Substitutions in an antibody Fv designed against CutA

The target was the bacterial divalent-cation tolerance protein CutA: MKRQGSGGTRTGQRRRAIVVLVTAASERQADRIGRALVKSELAACVNILPGARSIFRWEGKLSQEREVLLIVKSRADLFGRLAAEVKRLHSYQVPEVIAVPISHGTADYLAWIQKTTHK

The starting Fv, numbered sequentially along its heavy (HC) and light (LC) chains, was: VH: EVQLQESGPSLVKPSQTLSLTCSVTGDPIEADELSWIRKFPGNKLEYMGYIFDDGSTTYHPSLKSRISITRDTSKNQHYLQLSSVTTEDTATYYCANLRGDYWGEGTLVTVSA VL: DIVLTQSPATLSVTPGDSVSLSCRASQSVEVALHWYQQKSHESPRLLIKYIDLRESGIPSRFSGSGSGTDFTLSINSVETEDFGMYFCQQTNKNPFTFGGGTKLEIK

Computed backbone of the complex, before any changes:
């Protein structure tokens, strides 16, 4: 039985599938960002979820905003360009663009992410 | 797909206000963020400013006291106003979406007495 | 303002030659460096965004490289339709700025 020392090598880690969370100020902004990311092949898929309420402290006061959440599927090595595209298209000075690795996914879906993103 | 077209006068006298319109046809969401760029004689490009879908603007600091970029979403039009023009404002004026993948044809504006 | 310095100012070549056009930024623009082509009497045309991402419809002979402050547009085997002006642009920091351009002309 051959041990497969698989997988977490330099290339595999760079191209690892990620989920990126982005918030937008409106559904129209979210749609614009989502279309741009997919058209440029920086993302395979963007889910747009309206109705987020953001609660945070700003300048010493508790604040609340209505926002739209984007769930973006992409690759780790594209994150920098993805974040830069979001920054350019976003109305916020400091938009939320954060990522987590996809620890598990169905093989066909993970392969599709690799196939539909740049390079 | 979207098409952008600049319109307005080609000749403006010094001290007057230059006023241009950018008309958007096709899918207007592609141009919800719209920029104005100008090209001076000698092939120098200047990014004048842009407007977001919520009406907020960012202007080049050297133009901030003279520039206004506005929009009318019901007409799918954007507007540039540049006050107190001089001959140094002579340029070809373009509108473009913020991503830069759609540009108008450009319109030459000459500032001359 | 971030100054983008393009060199050379003019590049004279024969069709079939391969060339490199340089863009140097006065401070880091991270990945937010883009390349435009402008032919006589035409509007600028986006070629490459974010260093090396070729826009749809742009021939594969165009490629970009670089990082931070030093960027290169490469054209492998220049064709006659490639002659014209090439501008780099940064969108990392307002105001967004363009380079002074490189004119690519027939020798």
């Amino acid at each position: 039985m051959k041990r497969q020392g698989s997988g977490g090598t330099r290339t595999g880690q760079r191209r690892r599938a990620i989920v990126v969370l982005v918030t937008a100020a409106s559904e129209r902004q979210a749609d614009r960002i989502g279309r741009a990311l997919v058209k440029s092949e920086l993302a395979a898929c963007v889910n747009i979820l309206p109705g987020a309420r953001s609660i945070f402290r700003w300048e010493g006061k508790l604040s609340q905003e209505r926002e739209v959440l984007l769930i973006v599927k992409s690759r780790a090595d594209l994150f920098g360009r993805l974040a830069a595209e979001v920054k350019r298209l976003h109305s916020y000075q400091v938009p939320e663009v954060i990522a987590v690795p996809i620890s598990h996914g169905t093989a066909d879906y993970l392969a599709w992410i690799q196939k539909t993103t740049h390079k | 797909e979207v098409q952008l077209q600049e319109s307005g006068p080609s000749l403006v006298k010094p001290s007057q206000t230059l006023s241009l319109t950018c008309s958007v046809t096709g899918d207007p969401i592609e141009a919800d963020e719209l920029s104005w760029i100008r090209k001076f004689p000698g092939n120098k490009l200047e990014y004048m400013g842009y407007i977001f879908d919520d009406g907020s603007t960012t202007y080049h600091p050297s133009l901030k006291s003279r520039i206004s970029i506005t929009r009318d979403t019901s007409k799918n039009q954007h507007y540039l106003q540049l006050s107190s023009v001089t001959t140094e404002d002579t340029a070809t004026y373009y509108c473009a979406n913020l991503r830069g993948d759609y540009w108008g044809e450009g319109t030459l504006v000459t500032v001359s007495a | 303002d971030i100054v983008l310095t393009q060199s050379p100012a003019t590049l004279s070549v024969t069709p079939g030659d391969s060339v490199s056009l340089s863009c140097r930024a006065s401070q880091s623009v991270e990945v937010a460096l883009h390349w435009y082509q402008q032919k006589s009497h035409e509007s600028p045309r986006l070629l490459i965004k974010y260093i090396d991402l070729r826009e749809s419809g742009i021939p594969s002979r165009f490629s970009g490289s670089g990082s931070g402050t030093d960027f290169t547009l490469s054209i492998n085997s220049v064709e006659t339709e490639d002659f014209g002006m090439y501008f780099c642009q940064q969108t990392n920091k307002n105001p967004f700025t363009f380079g002074g351009g490189t004119k690519l002309e027939i020798k």

All structures and binding outcomes here were computed, and none was measured.

The first design made LC F96Y, where the phenylalanine had no consistent contact with CutA. The modelled interaction got stronger, and this became the running best. The tyrosine lay against target Arg88, suggesting that its hydroxyl gave a useful polar extension to the ring.

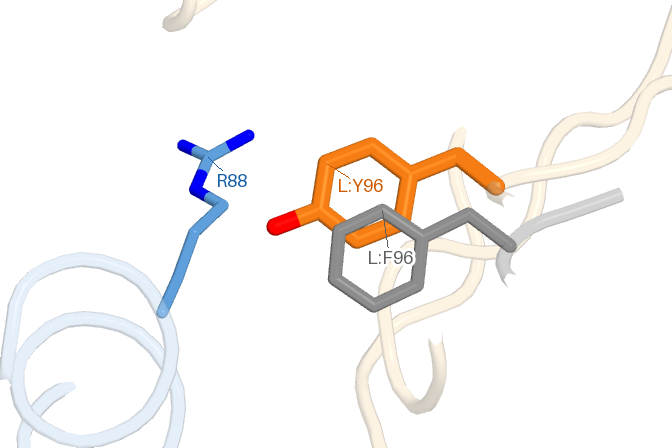
LC F96Y beside target Arg88, with the old side chain gray, the new one orange and the target blue. These views use one predicted model apiece and draw its polar contacts as dashes; the discussion ignores those that don't recur across predictions.

Next came HC I29Y + LC I51Y + LC T91F. HC Ile29 had contacted target Arg35 and Lys39, while LC Ile51 and Thr91 grazed target Arg81 and Arg88, respectively. The modelled interaction weakened sharply. LC Phe91 packed against target Arg88, but HC Tyr29 lacked the backbone hydrogen bond to target Lys39, and LC Tyr50 lost two hydrogen bonds. Perhaps the added bulk displaced the loops.

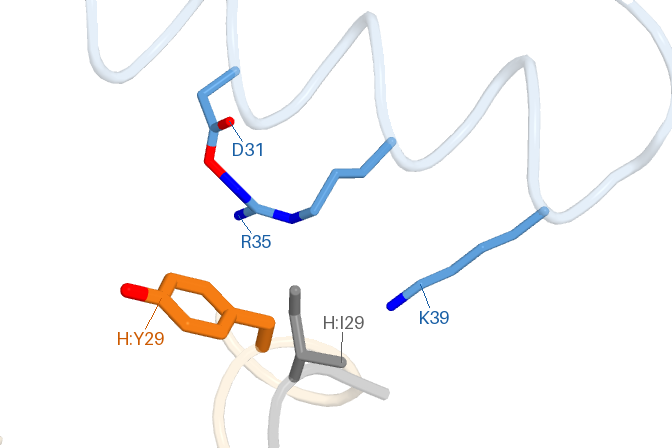
HC I29Y with target Asp31, Arg35 and Lys39.

HC L98M + HC R99Y + LC L53F replaced a leucine on target Arg88, an arginine beside target Lys39, and a leucine against target Leu78, Arg81 and His118. The result was a much weaker modelled interaction. HC Met98 kept the old contacts, HC Tyr99 reached target Ala36 and Leu89, and LC Phe53 added target Leu42. These contacts did not explain the loss.

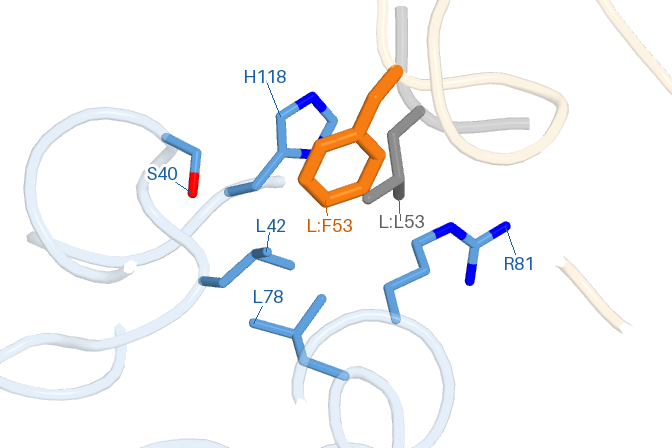
LC L53F with target Leu42, Leu78, Arg81 and His118.

In HC D32E + LC Y50P + LC Y96S, the aspartate had only brushed target Arg35. LC Tyr50 had covered target Arg81, Ala84 and Glu85, hydrogen bonding to both charged residues, and LC Tyr96 had touched target Arg88. The modelled interaction became far weaker, and the Fv could not be placed reliably. Losing the well-connected LC Tyr50 was a plausible cause, though it was not tested alone.

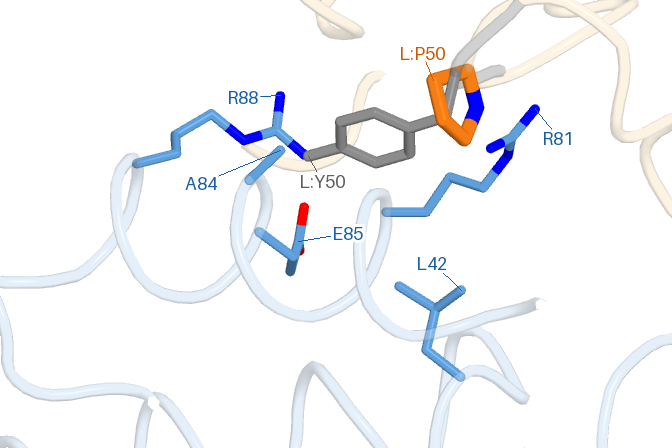
LC Y50P laid onto the earlier pose, with target Arg81, Ala84 and Glu85.

HC E30Q + LC Y50A + LC L53Y changed that same tyrosine, a glutamate salt-bridged to target Lys39, and the leucine on target Leu78, Arg81 and His118. Again the modelled interaction weakened greatly. No dependable binding arrangement emerged, consistent with a need for the LC Tyr50 ring.

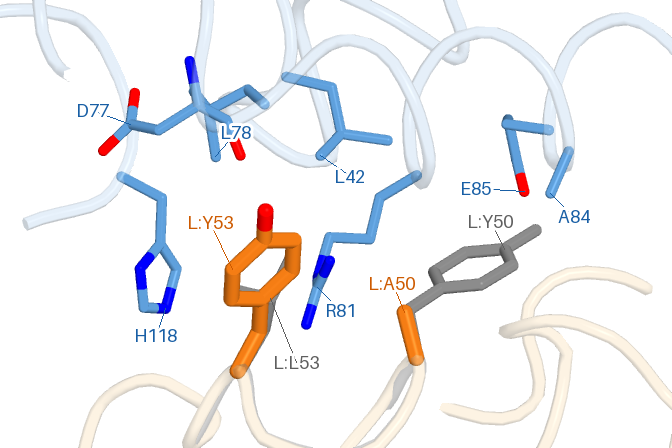
LC Y50A + LC L53Y laid onto the earlier pose, with target Leu78, Arg81, Glu85 and His118.

The following design was HC I29E + HC E33D + LC I51V. HC Ile29 had contacted target Arg35 and Lys39, HC Glu33 had rested on target Arg32, and LC Ile51 had skimmed target Arg81. The modelled interaction was essentially unchanged, so the running best stayed. HC Glu29 formed a salt bridge with target Arg35, possibly just compensating for lost packing, while the other two positions kept their contacts.

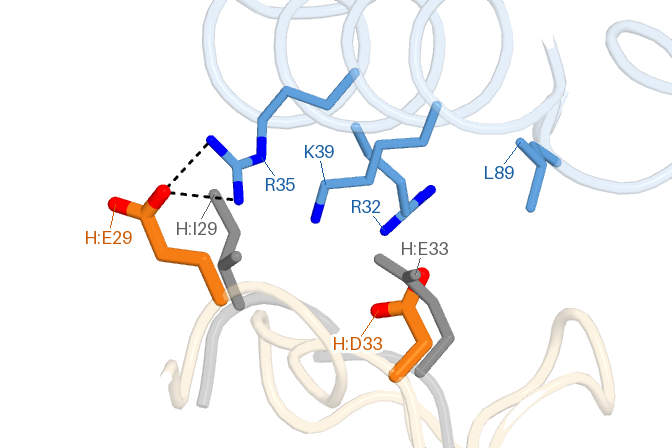
HC I29E + HC E33D with target Arg32, Arg35 and Lys39.

HC E33F + LC V31A + LC Y50F altered the glutamate on target Arg32, a valine on target Arg81, and the tyrosine bonded to target Glu85. This left the modelled interaction far weaker. All three positions still packed against CutA, but the hydrogen bonds to target Glu85 vanished, as did one from LC Lys49 to target Ser40. The tyrosine's hydroxyl probably mattered, although the other substitutions may have contributed.

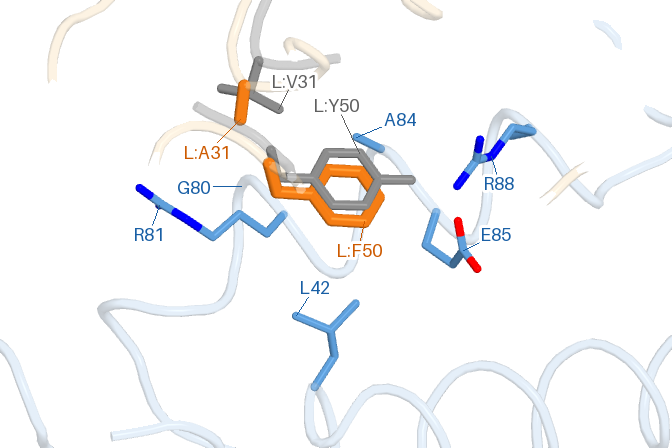
LC Y50F + LC V31A with target Arg81, Ala84 and Glu85.

HC I29K + HC L98A + LC D52N replaced side chains resting on target Arg35 and Arg88, and an aspartate paired with target Arg81. A large weakening of the modelled interaction followed. HC Lys29 paired with target Asp31 but sat near the positive target Arg35, HC Ala98 kept only a backbone hydrogen bond, and LC Asn52 reduced a salt bridge to a hydrogen bond. Repulsion, lost packing and lost charge could each have hurt.

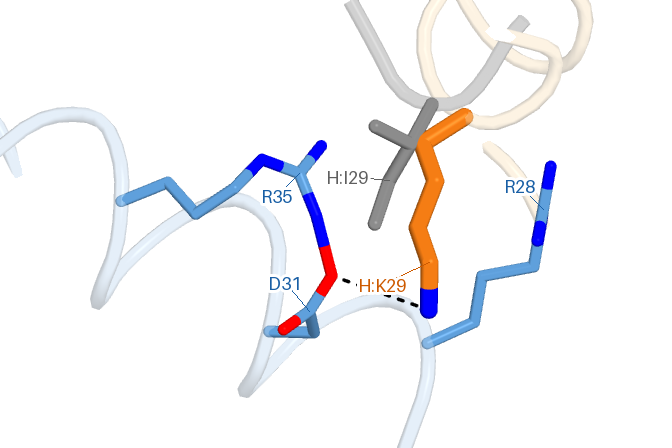
HC I29K with target Arg28, Asp31 and Arg35, the old binder laid onto the new pose.

Then came HC R99L + LC L53F + LC R54L. HC Arg99 had lain against the like-charged target Lys39, LC Leu53 against target Leu78, Arg81 and His118, and LC Arg54 had made a backbone hydrogen bond with that histidine. The modelled interaction strengthened, and all three joined LC F96Y in the running best. HC Leu99 settled onto target Glu85 and Leu89, LC Phe53 added target Leu42, and LC Leu54 only grazed target His118. Trading repulsion for packing probably helped. LC L53F now looked less likely than its HC partners to have caused the third design's loss.

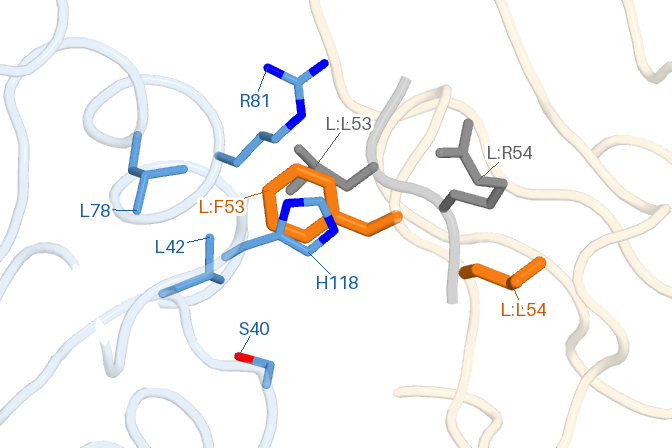
LC L53F + LC R54L with target Leu42, Leu78, Arg81 and His118.

HC L99A alone shortened the leucine lying on target Glu85 and Leu89. The modelled interaction got much weaker. Alanine scarcely reached target Arg88 and Leu89, implying that this position needed nonpolar bulk as well as the removal of a charge.

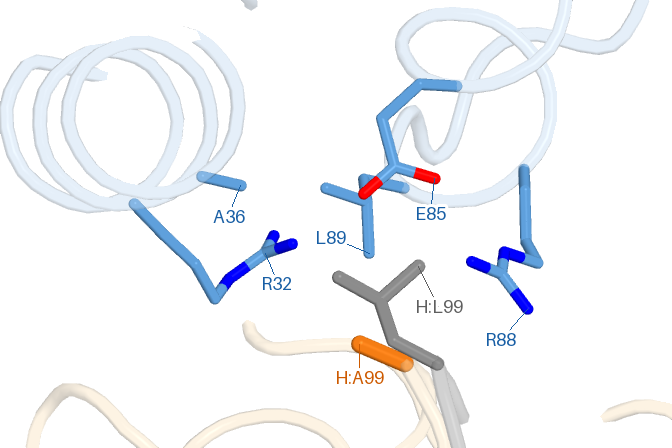
HC L99A with target Glu85, Arg88 and Leu89.

In HC E33D + HC D53H + HC L98I, the glutamate had paired with target Arg32 and touched target Leu89, the aspartate had brushed target Ser26 and Arg28, and the leucine had rested on target Arg88. A stronger modelled interaction made this the running best. HC Asp33 kept the salt bridge, HC His53 packed against target Arg28, and HC Ile98 added a backbone hydrogen bond to target Arg88. Either new contact might have supplied the gain.

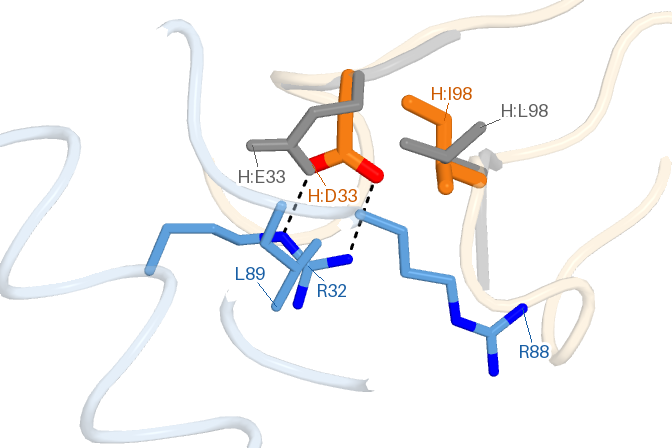
HC E33D + HC L98I with target Arg32, Arg88 and Leu89.

HC L99I + LC Y50R + LC Y96T changed three residues around target Arg88, the first two of which also contacted target Glu85. The modelled interaction weakened severely, leaving no trustworthy placement. Arginine was probably a poor replacement for a ring between target Arg81 and Arg88, though its effect was not isolated.

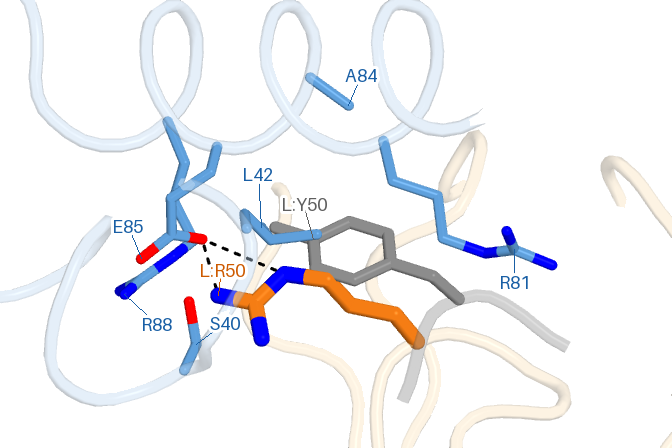
LC Y50R with target Arg81, Glu85 and Arg88.

HC D33N + LC F53Y + LC T91N replaced the aspartate paired with target Arg32, the phenylalanine by target Leu42 and Leu78, and a threonine on target Arg88. Here the modelled interaction was far weaker. Both LC positions kept their contacts, but HC Asn33 exchanged the salt bridge for a hydrogen bond to the backbone of target Leu89, and HC Ile98 let go of target Arg88. The missing charge was one likely contributor.

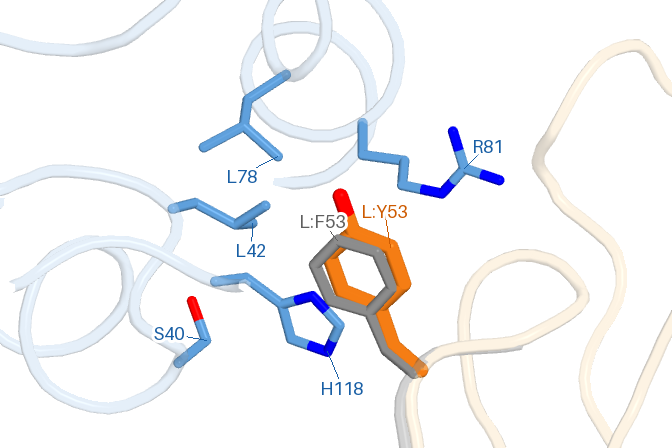
LC F53Y with target Leu42, Leu78, Arg81 and His118.

The single substitution HC Y102F removed the hydroxyl from a tyrosine hydrogen bonded to target Lys39. The modelled interaction hardly changed, and the running best kept its tyrosine. Phenylalanine made only glancing contact with the lysine, so that bond apparently contributed little.

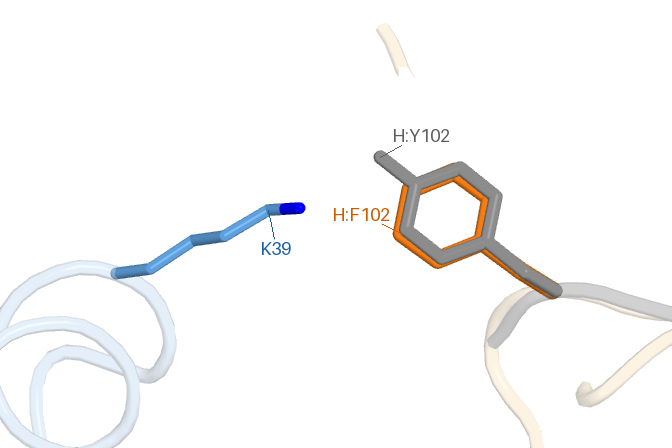
HC Y102F with target Lys39.

HC P28G + HC D32N + HC I98D changed a proline grazing target Arg28, an aspartate salt-bridged to it, and the isoleucine on target Arg88. The modelled interaction came out much weaker. HC Gly28 made no lasting contact, and HC Asn32 lost the salt bridge. HC Asp98 paired with target Arg32 and Arg88 but approached the negative target Glu85, while HC Ile29 lost several contacts. Repulsion, lost packing or a looser loop may have outweighed the new pairs.

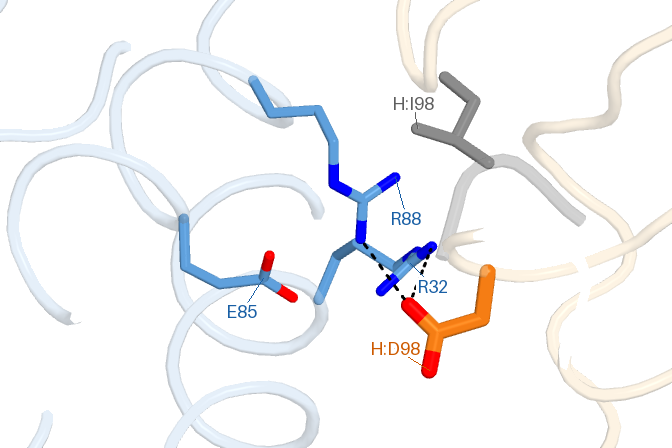
HC I98D with target Arg32, Glu85 and Arg88, the old binder laid onto the new pose.

The best design overall carried HC E33D + HC D53H + HC L98I + HC R99L + LC L53F + LC R54L + LC F96Y, with a confidently predicted interface and a far stronger modelled interaction than the start.

Its sequence was: VH: EVQLQESGPSLVKPSQTLSLTCSVTGDPIEADDLSWIRKFPGNKLEYMGYIFHDGSTTYHPSLKSRISITRDTSKNQHYLQLSSVTTEDTATYYCANILGDYWGEGTLVTVSA VL: DIVLTQSPATLSVTPGDSVSLSCRASQSVEVALHWYQQKSHESPRLLIKYIDFLESGIPSRFSGSGSGTDFTLSINSVETEDFGMYFCQQTNKNPYTFGGGTKLEIK

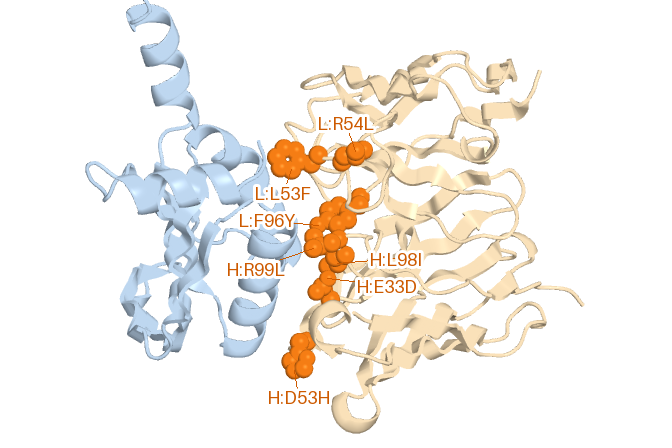
The final complex, with CutA pale blue, the Fv pale orange and the substituted side chains as orange spheres.

Against this arginine-rich, largely helical surface, the predictions favored LC Tyr50 across target Arg81, Ala84 and Glu85, aliphatic bulk at HC 98 and 99 against target Arg88 and Leu89, and LC Tyr96 near target Arg88. They also favored designs with a nonpolar ring at LC 53 by target Leu42 and Leu78, histidine at HC 53 on target Arg28, and acids at HC 30, HC 32, HC 33 and LC 52, facing target Lys39, Arg28, Arg32 and Arg81, respectively. They disfavored replacing LC Tyr50, shrinking HC 98 or 99, neutralizing those acids, or putting positive charge beside the target's basic residues. Of these preferences, only tyrosine at LC 96 and bulk at HC 99 rested on single substitutions; the rest were inferred from combinations.